Designing a minibinder against a Thiothrix DUF3368 protein

The target was a DUF3368 domain-containing protein from Thiothrix, and the sequence used may represent one domain of it.

Target sequence: MKVIVSDTTSLIALEGLQSIELLCAVFESILIPQAVLNELSAGSPDIIKKINAAGCIEIIRLEPSEQLISLQLVLDLGEAEAITLALERQLPILIDERKGRSIALQKHLIVTGFAGLLLLAVRKNVLQPSIAQSMLDQAISNGFRISDKLYRQVSATYQAEQIMLK

The starting design was a helical minibinder of 75 residues: NNSGGDEEEDQRIKNQMMSLVKEARRVALSGLSDEEKDKRMDKIFERLVKLAFKYIARGHKDEAFWIIDQYFSYQ

Structure prediction before any mutation:
């Protein structure tokens, strides 16, 4: 399954966990719009080397379109490109920013975020539930922001999965 | 009706879980404030988990967690 990464947040969180390769363990390939890559290289140049080394990540240049222009009125270029690409390719999108998530949902895209990625990794037996919880907690310690509601709900789900593995 | 069988009960539980997921989507796309959305999502999630526990106990673990994953797509 392919996925589009909209914002830099999940990639930065994974880099702080030295776990960019988790994307390749969960997904067959990851598509990143050129605008997202540009934002990453301006703020975190070392992450670019790890993205290139991952092997499953492809960088996509989008052509101008009416859809892209209209999205830029309310979103930054990286989010606008990611949502446009996901619509054009009919692919899921990985996005944590609230406004971008809301727009993606309104356009009937399948949406996930960093906490959902960890949960999917647990479902695919790529991560143990206790490790997914530890990774989420470490990402928060490193500056990843998550609502209290979402944290409580995903943590409860990791624990339920741990208990019900028997 | 016990003679109607376990399959009808399982389908009823699954239908209730899917109804909660559809409600979560409506809440996510509503014009409610973030605080009101979170309040409603907490109530939906509480009910969903209770049904998921029953569905798992009846032997449908993988499907129950798949439905929970659908809920999280709206968060």
């Amino acid at each position: 399954m392919k996925v589009i990464v909209s914002d830099t947040t999940s990639l930065i969180a994974l880099e702080g966990l030295q776990s960019i390769e988790l994307l390749c363990a969960v997904f067959e390939s990851i598509l990143i719009p050129q605008a997202v890559l540009n934002e990453l290289s301006a703020g975190s140049p070392d992450i670019i080397k790890k993205i290139n080394a991952a092997g499953c990540i492809e960088i996509i240049r989008l052509e101008p379109s009416e859809q892209l222009i209209s999205l830029q009125l309310v979103l930054d270029l990286g989010e606008a490109e990611a949502i446009t690409l996901a619509l054009e390719r009919q692919l899921p999108i990985l996005i944590d920013e609230r406004k971008g998530r809301s727009i993606a949902l309104q356009k009937h895209l399948i949406v996930t975020g960093f906490a959902g990625l960890l949960l999917l990794a647990v479902r695919k037996n790529v991560l143990q539930p206790s490790i997914a919880q530890s990774m989420l907690d470490q990402a928060i310690s490193n500056g990843f922001r998550i609502s209290d509601k979402l944290y409580r709900q995903v943590s409860a789900t990791y624990q339920a999965e741990q208990i019900m593995l028997k | 009706n016990n003679s109607g069988g376990d399959e009808e009960e399982d389908q009823r539980i699954k239908n209730q879980m899917m109804s909660l997921v559809k409600e979560a989507r409506r809440v996510a796309l509503s014009g409610l404030s973030d605080e009101e959305k979170d309040k409603r999502m907490d109530k939906i999630f509480e009910r969903l988990v209770k049904l998921a526990f029953k569905y798992i106990a009846r032997g449908h673990k993988d499907e129950a967690f798949w439905i929970i994953d659908q809920y999280f797509s709206y968060q």

The site was mostly helical. It combined nonpolar target residues, including Leu119, Leu150, Val154 and Met164, with polar Gln153 and Thr157 and the basic Arg123, Lys149 and Arg152. The binder met it mainly through its second and third helices. Below, residues numbered up to 75 belong to the binder, and all higher numbers to the target.

Every structure and outcome here was predicted by computer, and none was measured. Each variant was compared with the baseline, the best design up to that point.

The first variant, F45D/F53Q, changed two aromatic residues on the binder's second helix. Phe45 had rested against the target's Gln153, and Phe53 against Met164. The predicted effect was strongly negative, and the binder could not be placed reliably. Trading both rings for polar groups probably removed useful packing, though the cost could not be divided between them.

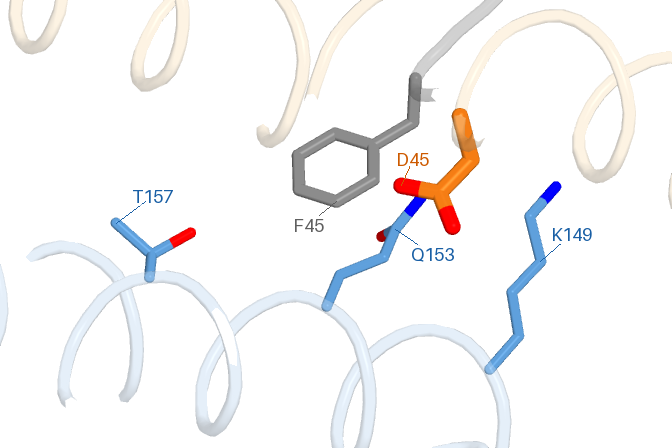
F45D beside target Lys149, Gln153 and Thr157, with the old side chain in gray, the new one in orange and target residues in blue. Dashes in these pictures mark polar contacts in a single prediction; the text follows the consensus of the predictions, so the two can differ.

K61R altered a lysine on the third helix that only grazed the target's Met164 and Leu165. The predicted effect was neutral, and the baseline stayed. Arginine kept the positive charge and formed a salt bridge with Glu161. Such a pair may gain little when water can solvate both partners.

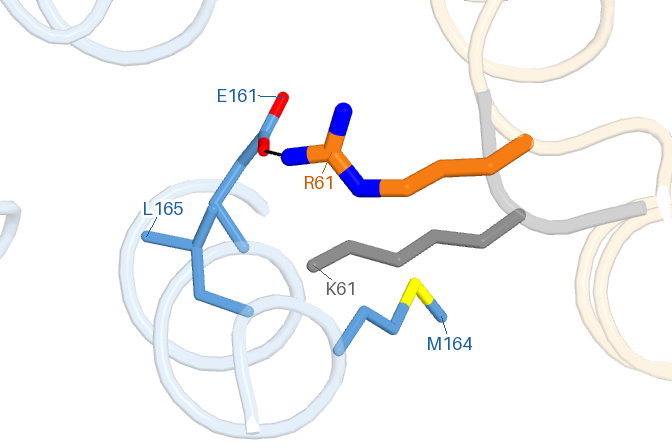
K61R with target Glu161, Met164 and Leu165.

K61F put an aromatic ring in place of the same lysine, at the fringe of Met164 and Leu165. This had a large negative predicted effect and left no dependable model of the complex. Despite its nonpolar neighbors, the position may need the charge or flexibility that lysine and arginine share.

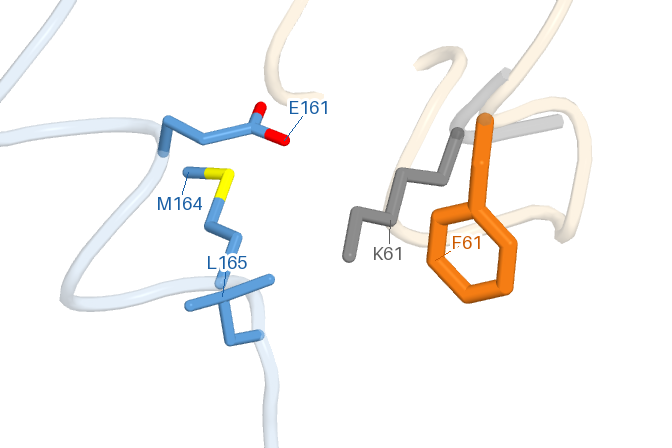
K61F overlaid on the baseline pose, near target Glu161, Met164 and Leu165.

F45I/F65M replaced Phe45, which lay against Gln153, and third-helix Phe65, which lay among the target's Arg123, Ala160, Glu161 and Met164. The predicted effect was sharply negative, with the binding geometry unresolved. Both replacements were hydrophobic, so the size or flatness of one or both rings probably mattered too.

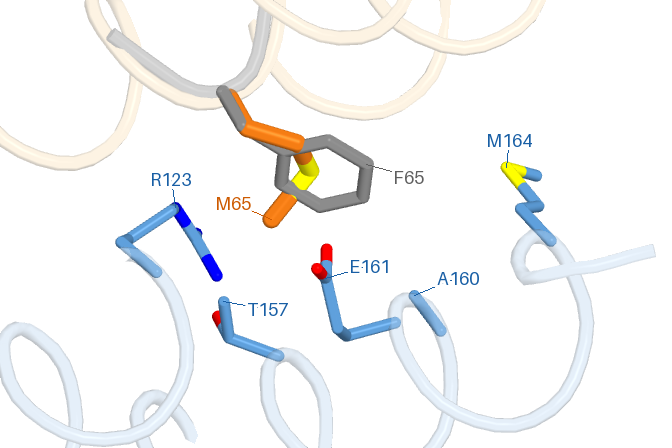
F65M superimposed on the baseline pose, with target Arg123, Thr157, Ala160, Glu161 and Met164.

K61V exchanged Lys61, with its faint contact to Met164 and Leu165, for a short branched residue. Its predicted effect was also strongly negative, and no credible pose emerged. Since a small nonpolar residue fared as poorly as a large one, bulk alone seemed an unlikely explanation. Loss of the long, charged side chain fitted both results.

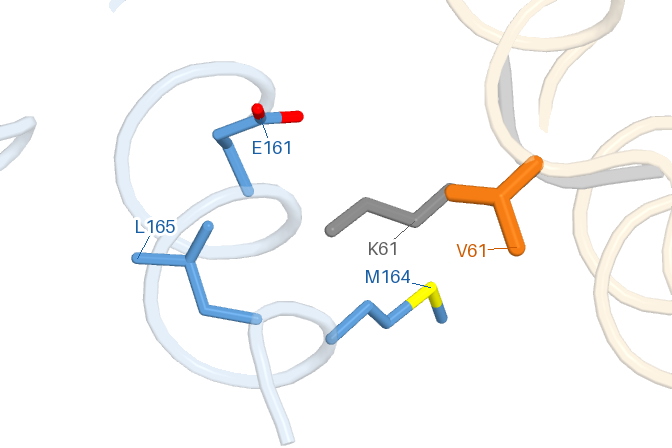
K61V laid over the baseline pose, beside target Glu161, Met164 and Leu165.

F72Y added a hydroxyl to a third-helix ring nestled among the target's Leu119, Leu150, Gln153, Val154 and Thr157. The predicted effect was negative. Tyrosine kept those neighbors and made hydrogen bonds to Thr157 and to the backbone of Gln153 and Val154. The bonds apparently did not repay the cost of fitting a polar group into a largely nonpolar pocket.

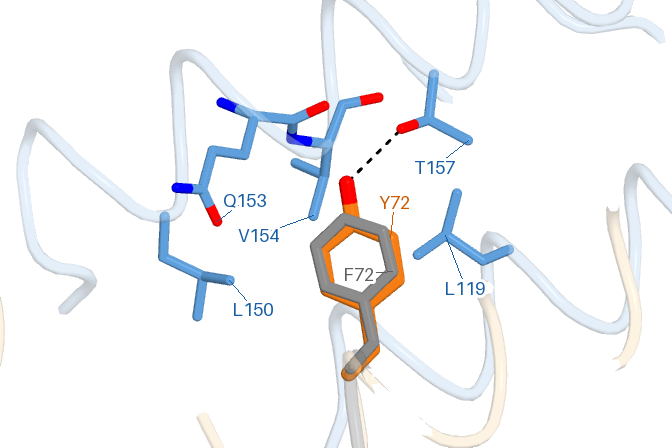
F72Y among target Leu119, Leu150, Gln153, Val154 and Thr157.

F53M/W66E changed Phe53, which leaned on Met164, and third-helix Trp66, which had no consistent contact with the target. Together they had a positive predicted effect and became the baseline. Met53 still met Met164, while Glu66 just brushed Arg123. Methionine may have fitted more easily, or an acid near arginine may have served better than an idle tryptophan, but neither mutation was tested alone.

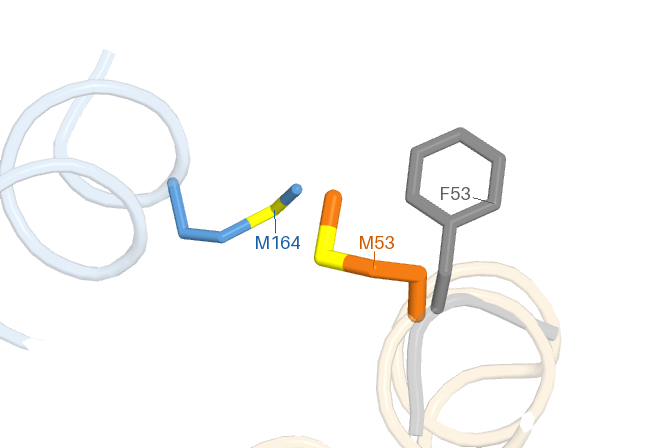
F53M next to target Met164.

D42K/F72Q reversed the charge of second-helix Asp42, which formed a salt bridge with Arg152 and a hydrogen bond with Gln153, and put an amide in place of the pocket ring of Phe72. The predicted effect was heavily negative, and the binder had no trustworthy placement. Lysine could have been repelled by the basic patch, and glutamine was probably a poor match for the pocket. Either might have been enough.

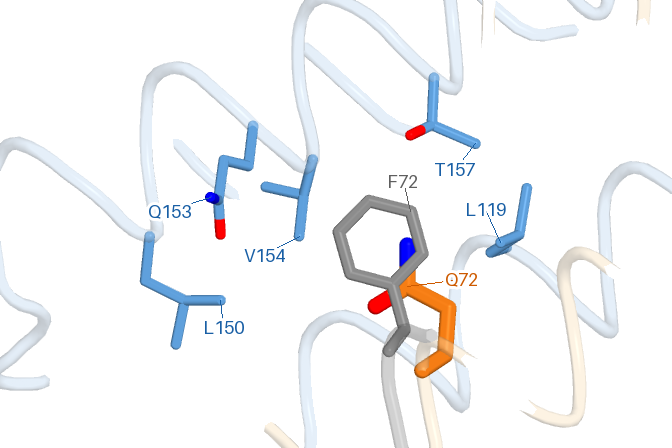
F72Q with target Leu119, Leu150, Gln153, Val154 and Thr157.

D69E lengthened a third-helix acid whose contact was a salt bridge with the target's Arg123. The predicted effect was positive, and the mutation was carried forward. Glu69 kept the bridge and also lay against Leu119, Leu120 and Arg123. Elsewhere, Glu66 gained a bridge to Arg123, Asp42 met Lys149, and Phe65 traded contact with Arg123 for Thr157. The extra methylene likely let one side chain serve both the charged and nonpolar parts of this surface.

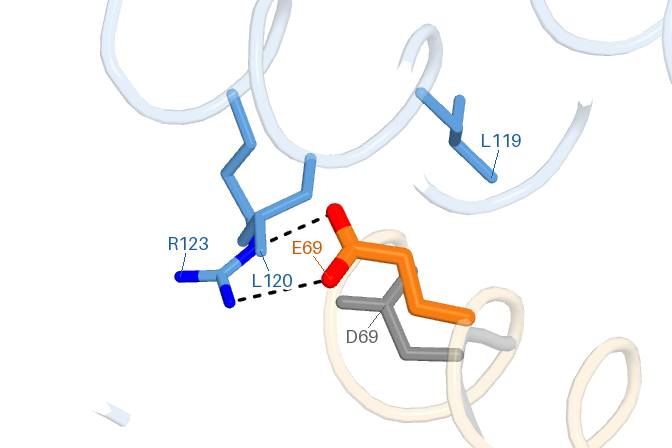
D69E beside target Leu119, Leu120 and Arg123.

E66P replaced the glutamate that now lay against Arg123 and paired with its charge. Here the predicted effect was negative. Proline still touched Arg123 but could form no salt bridge, and the binder's Ser73 lost its hydrogen bond to the backbone of Val111. Proline disrupts helical hydrogen bonding, so distortion of the third helix may have mattered as much as the missing charge.

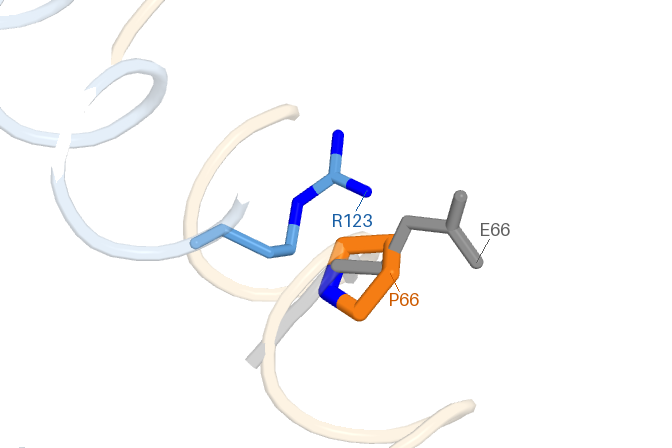
E66P next to target Arg123.

Y74L changed a tyrosine near the binder's C-terminus that rested on the target's Leu105. The mutation had a negative predicted effect. Leucine still reached Leu105, and Gln75 gained a hydrogen bond to Gln153, but the bond between Ser73 and Val111 disappeared. The larger ring may have helped hold the end of the helix in position.

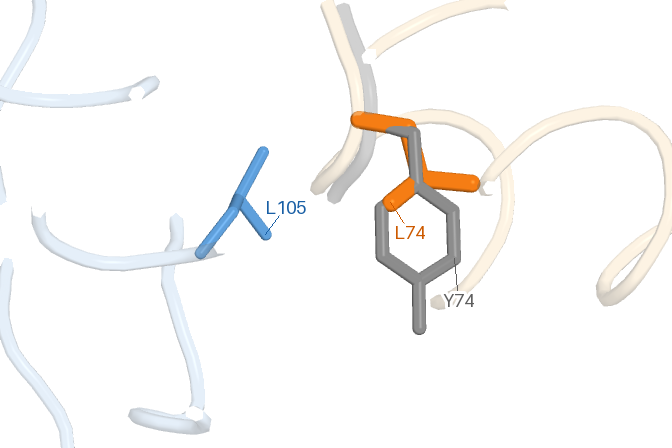
Y74L against target Leu105.

I56A trimmed a second-helix isoleucine that pressed on Met164. The predicted effect was positive, making this the new baseline. Alanine retained that contact, while Met53 gained Ala160 and Ile163, and Phe45 gained Ala156. Met41 lost its contact with Lys149, and Glu66 its bridge to Arg123. The smaller side chain probably let the second helix settle closer to the target, outweighing those losses.

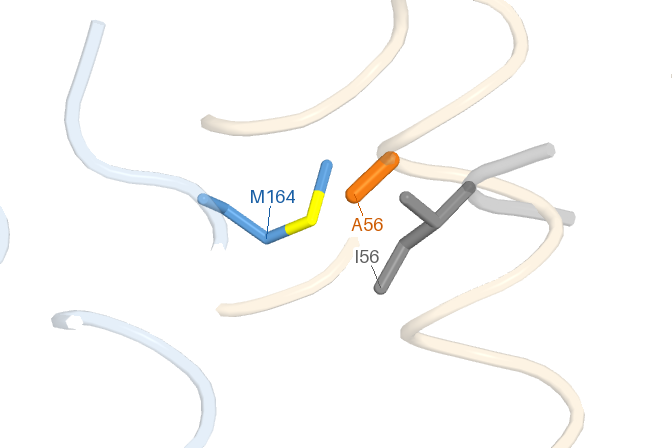
I56A beside target Met164.

F65A removed the ring that spanned the target's Thr157, Ala160, Glu161 and Met164. A large negative predicted effect followed. Alanine touched only Arg123 and Glu161. The binder's Lys61 gained contact with Leu165, but Asp62 lost its packing and salt bridge with Arg123, and Glu69 came close to the like-charged Glu161. The ring appeared both to cover this surface and to keep nearby charges well placed.

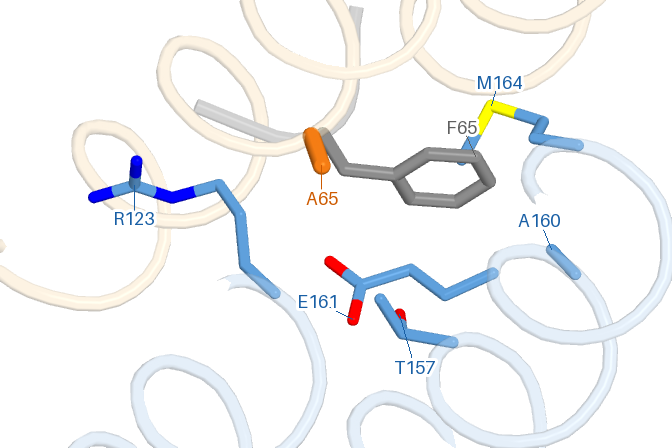
F65A with target Arg123, Thr157, Ala160, Glu161 and Met164.

D42T replaced the aspartate that touched Lys149, paired with Arg152 and hydrogen-bonded to Gln153. The predicted effect was negligible, so the baseline was unchanged. Threonine gave up the salt bridge and hydrogen bond and only skimmed Lys149 and Gln153. Those polar interactions apparently contributed little overall.

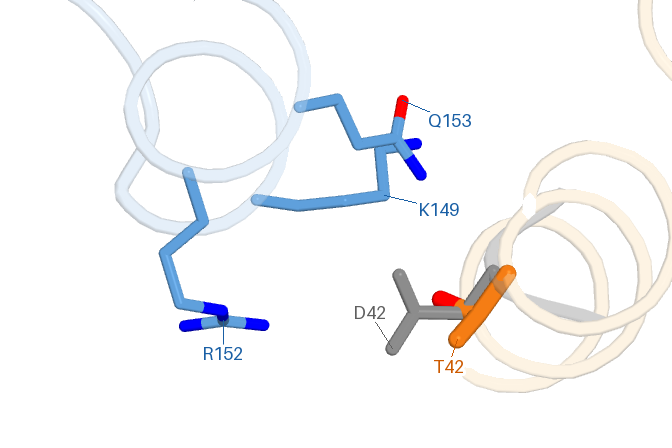
D42T near target Lys149, Arg152 and Gln153.

K61W/F72T changed Lys61, by now lying against Met164, and Phe72, whose ring met Leu119, Leu150, Gln153 and Val154 while its backbone hydrogen-bonded to Arg101. The predicted effect was strongly negative, and the complex could not be modelled with confidence. Threonine probably left the pocket underfilled, and tryptophan removed the flexible positive group at position 61. Their separate costs remained unknown.

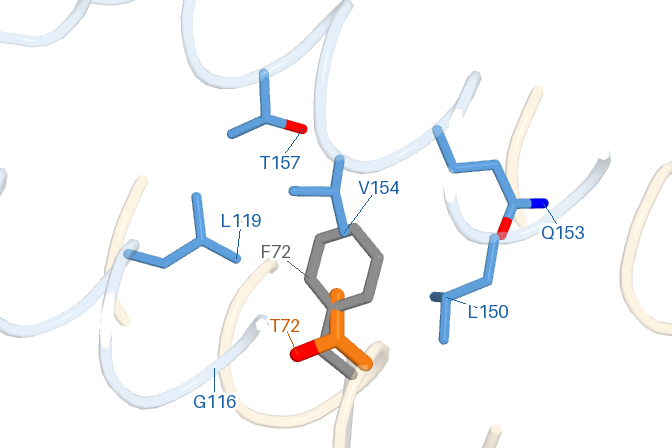
F72T among target Gly116, Leu119, Leu150, Gln153, Val154 and Thr157.

I68Q made a polar substitution at a third-helix residue that had only marginal contact with Thr157. Its predicted effect was negative. Glutamine stayed just as marginal, but Phe65 lost contact with Thr157 and Asp62 let go of Arg123, although Asp42 gained a bridge to Lys149. Isoleucine may have supported the binder's own packing and so positioned its neighbors.

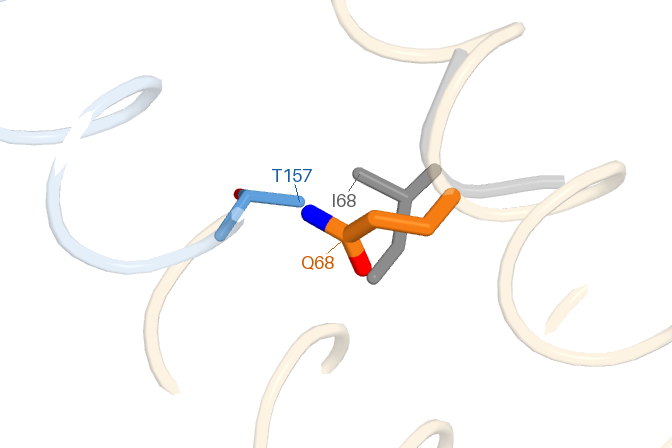
I68Q near target Thr157.

F72V/Q75Y changed the pocket phenylalanine and the terminal Gln75, which touched Leu150, hydrogen-bonded to Gln153 and, like Phe72, bonded to Arg101 through its backbone. The predicted effect was markedly negative, with no reliable pose. Valine may have been too small for the pocket despite being nonpolar, though the loss of the glutamine could also have contributed.

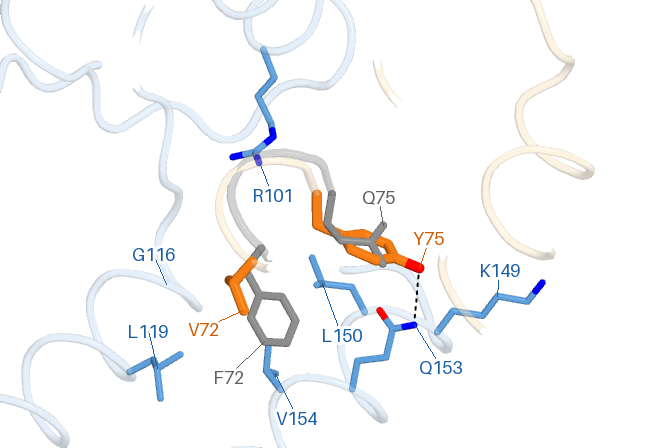
F72V and Q75Y with target Arg101, Gly116, Leu119, Lys149, Leu150, Gln153 and Val154.

A57Y enlarged a second-helix alanine that lay just within reach of Met164. The predicted effect was essentially nil, and the mutation was not kept. Tyrosine made no more than the same glancing contact, suggesting that its ring pointed largely away from the target.

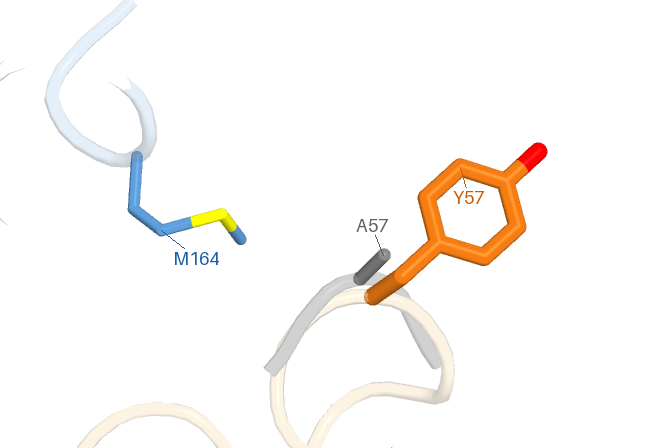
A57Y near target Met164.

The best design was therefore F53M/I56A/W66E/D69E. It was predicted to be far better than the starting design, and its interface was modelled with confidence.

Final sequence: NNSGGDEEEDQRIKNQMMSLVKEARRVALSGLSDEEKDKRMDKIFERLVKLAMKYAARGHKDEAFEIIEQYFSYQ

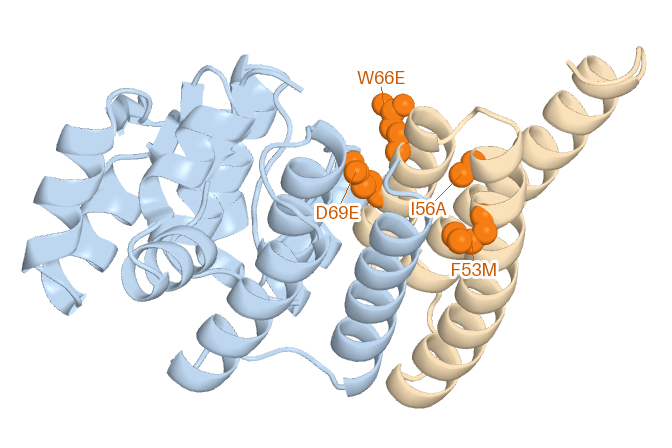
The whole final complex, with the target in pale blue, the binder in pale orange and side chains that differ from the start as orange spheres.

The predictions favored an interface built on two phenylalanines of the binder's third helix: Phe72 in the pocket formed by the target's Leu119, Leu150, Gln153 and Val154, and Phe65 across Thr157, Ala160, Glu161 and Met164. Every variant that replaced either was worse, including one that added only a hydroxyl at position 72. Near the target's Arg123 and its neighboring leucines, glutamate was preferred to aspartate at position 69. Against Met164, alanine was preferred to isoleucine at position 56. Met53 and Glu66 were favored as a pair, and Phe45 appeared worth keeping, though it was only ever changed alongside another residue.

The predictions also favored lysine or arginine at position 61, isoleucine at 68 and tyrosine at 74. They argued against nonpolar residues at 61 and proline at 66, while position 42 tolerated threonine and position 57 tolerated tyrosine. Extra hydrogen bonds or salt bridges did not by themselves improve predicted binding. The stronger preference was for well-fitted nonpolar packing, with acidic side chains facing the target's Arg123.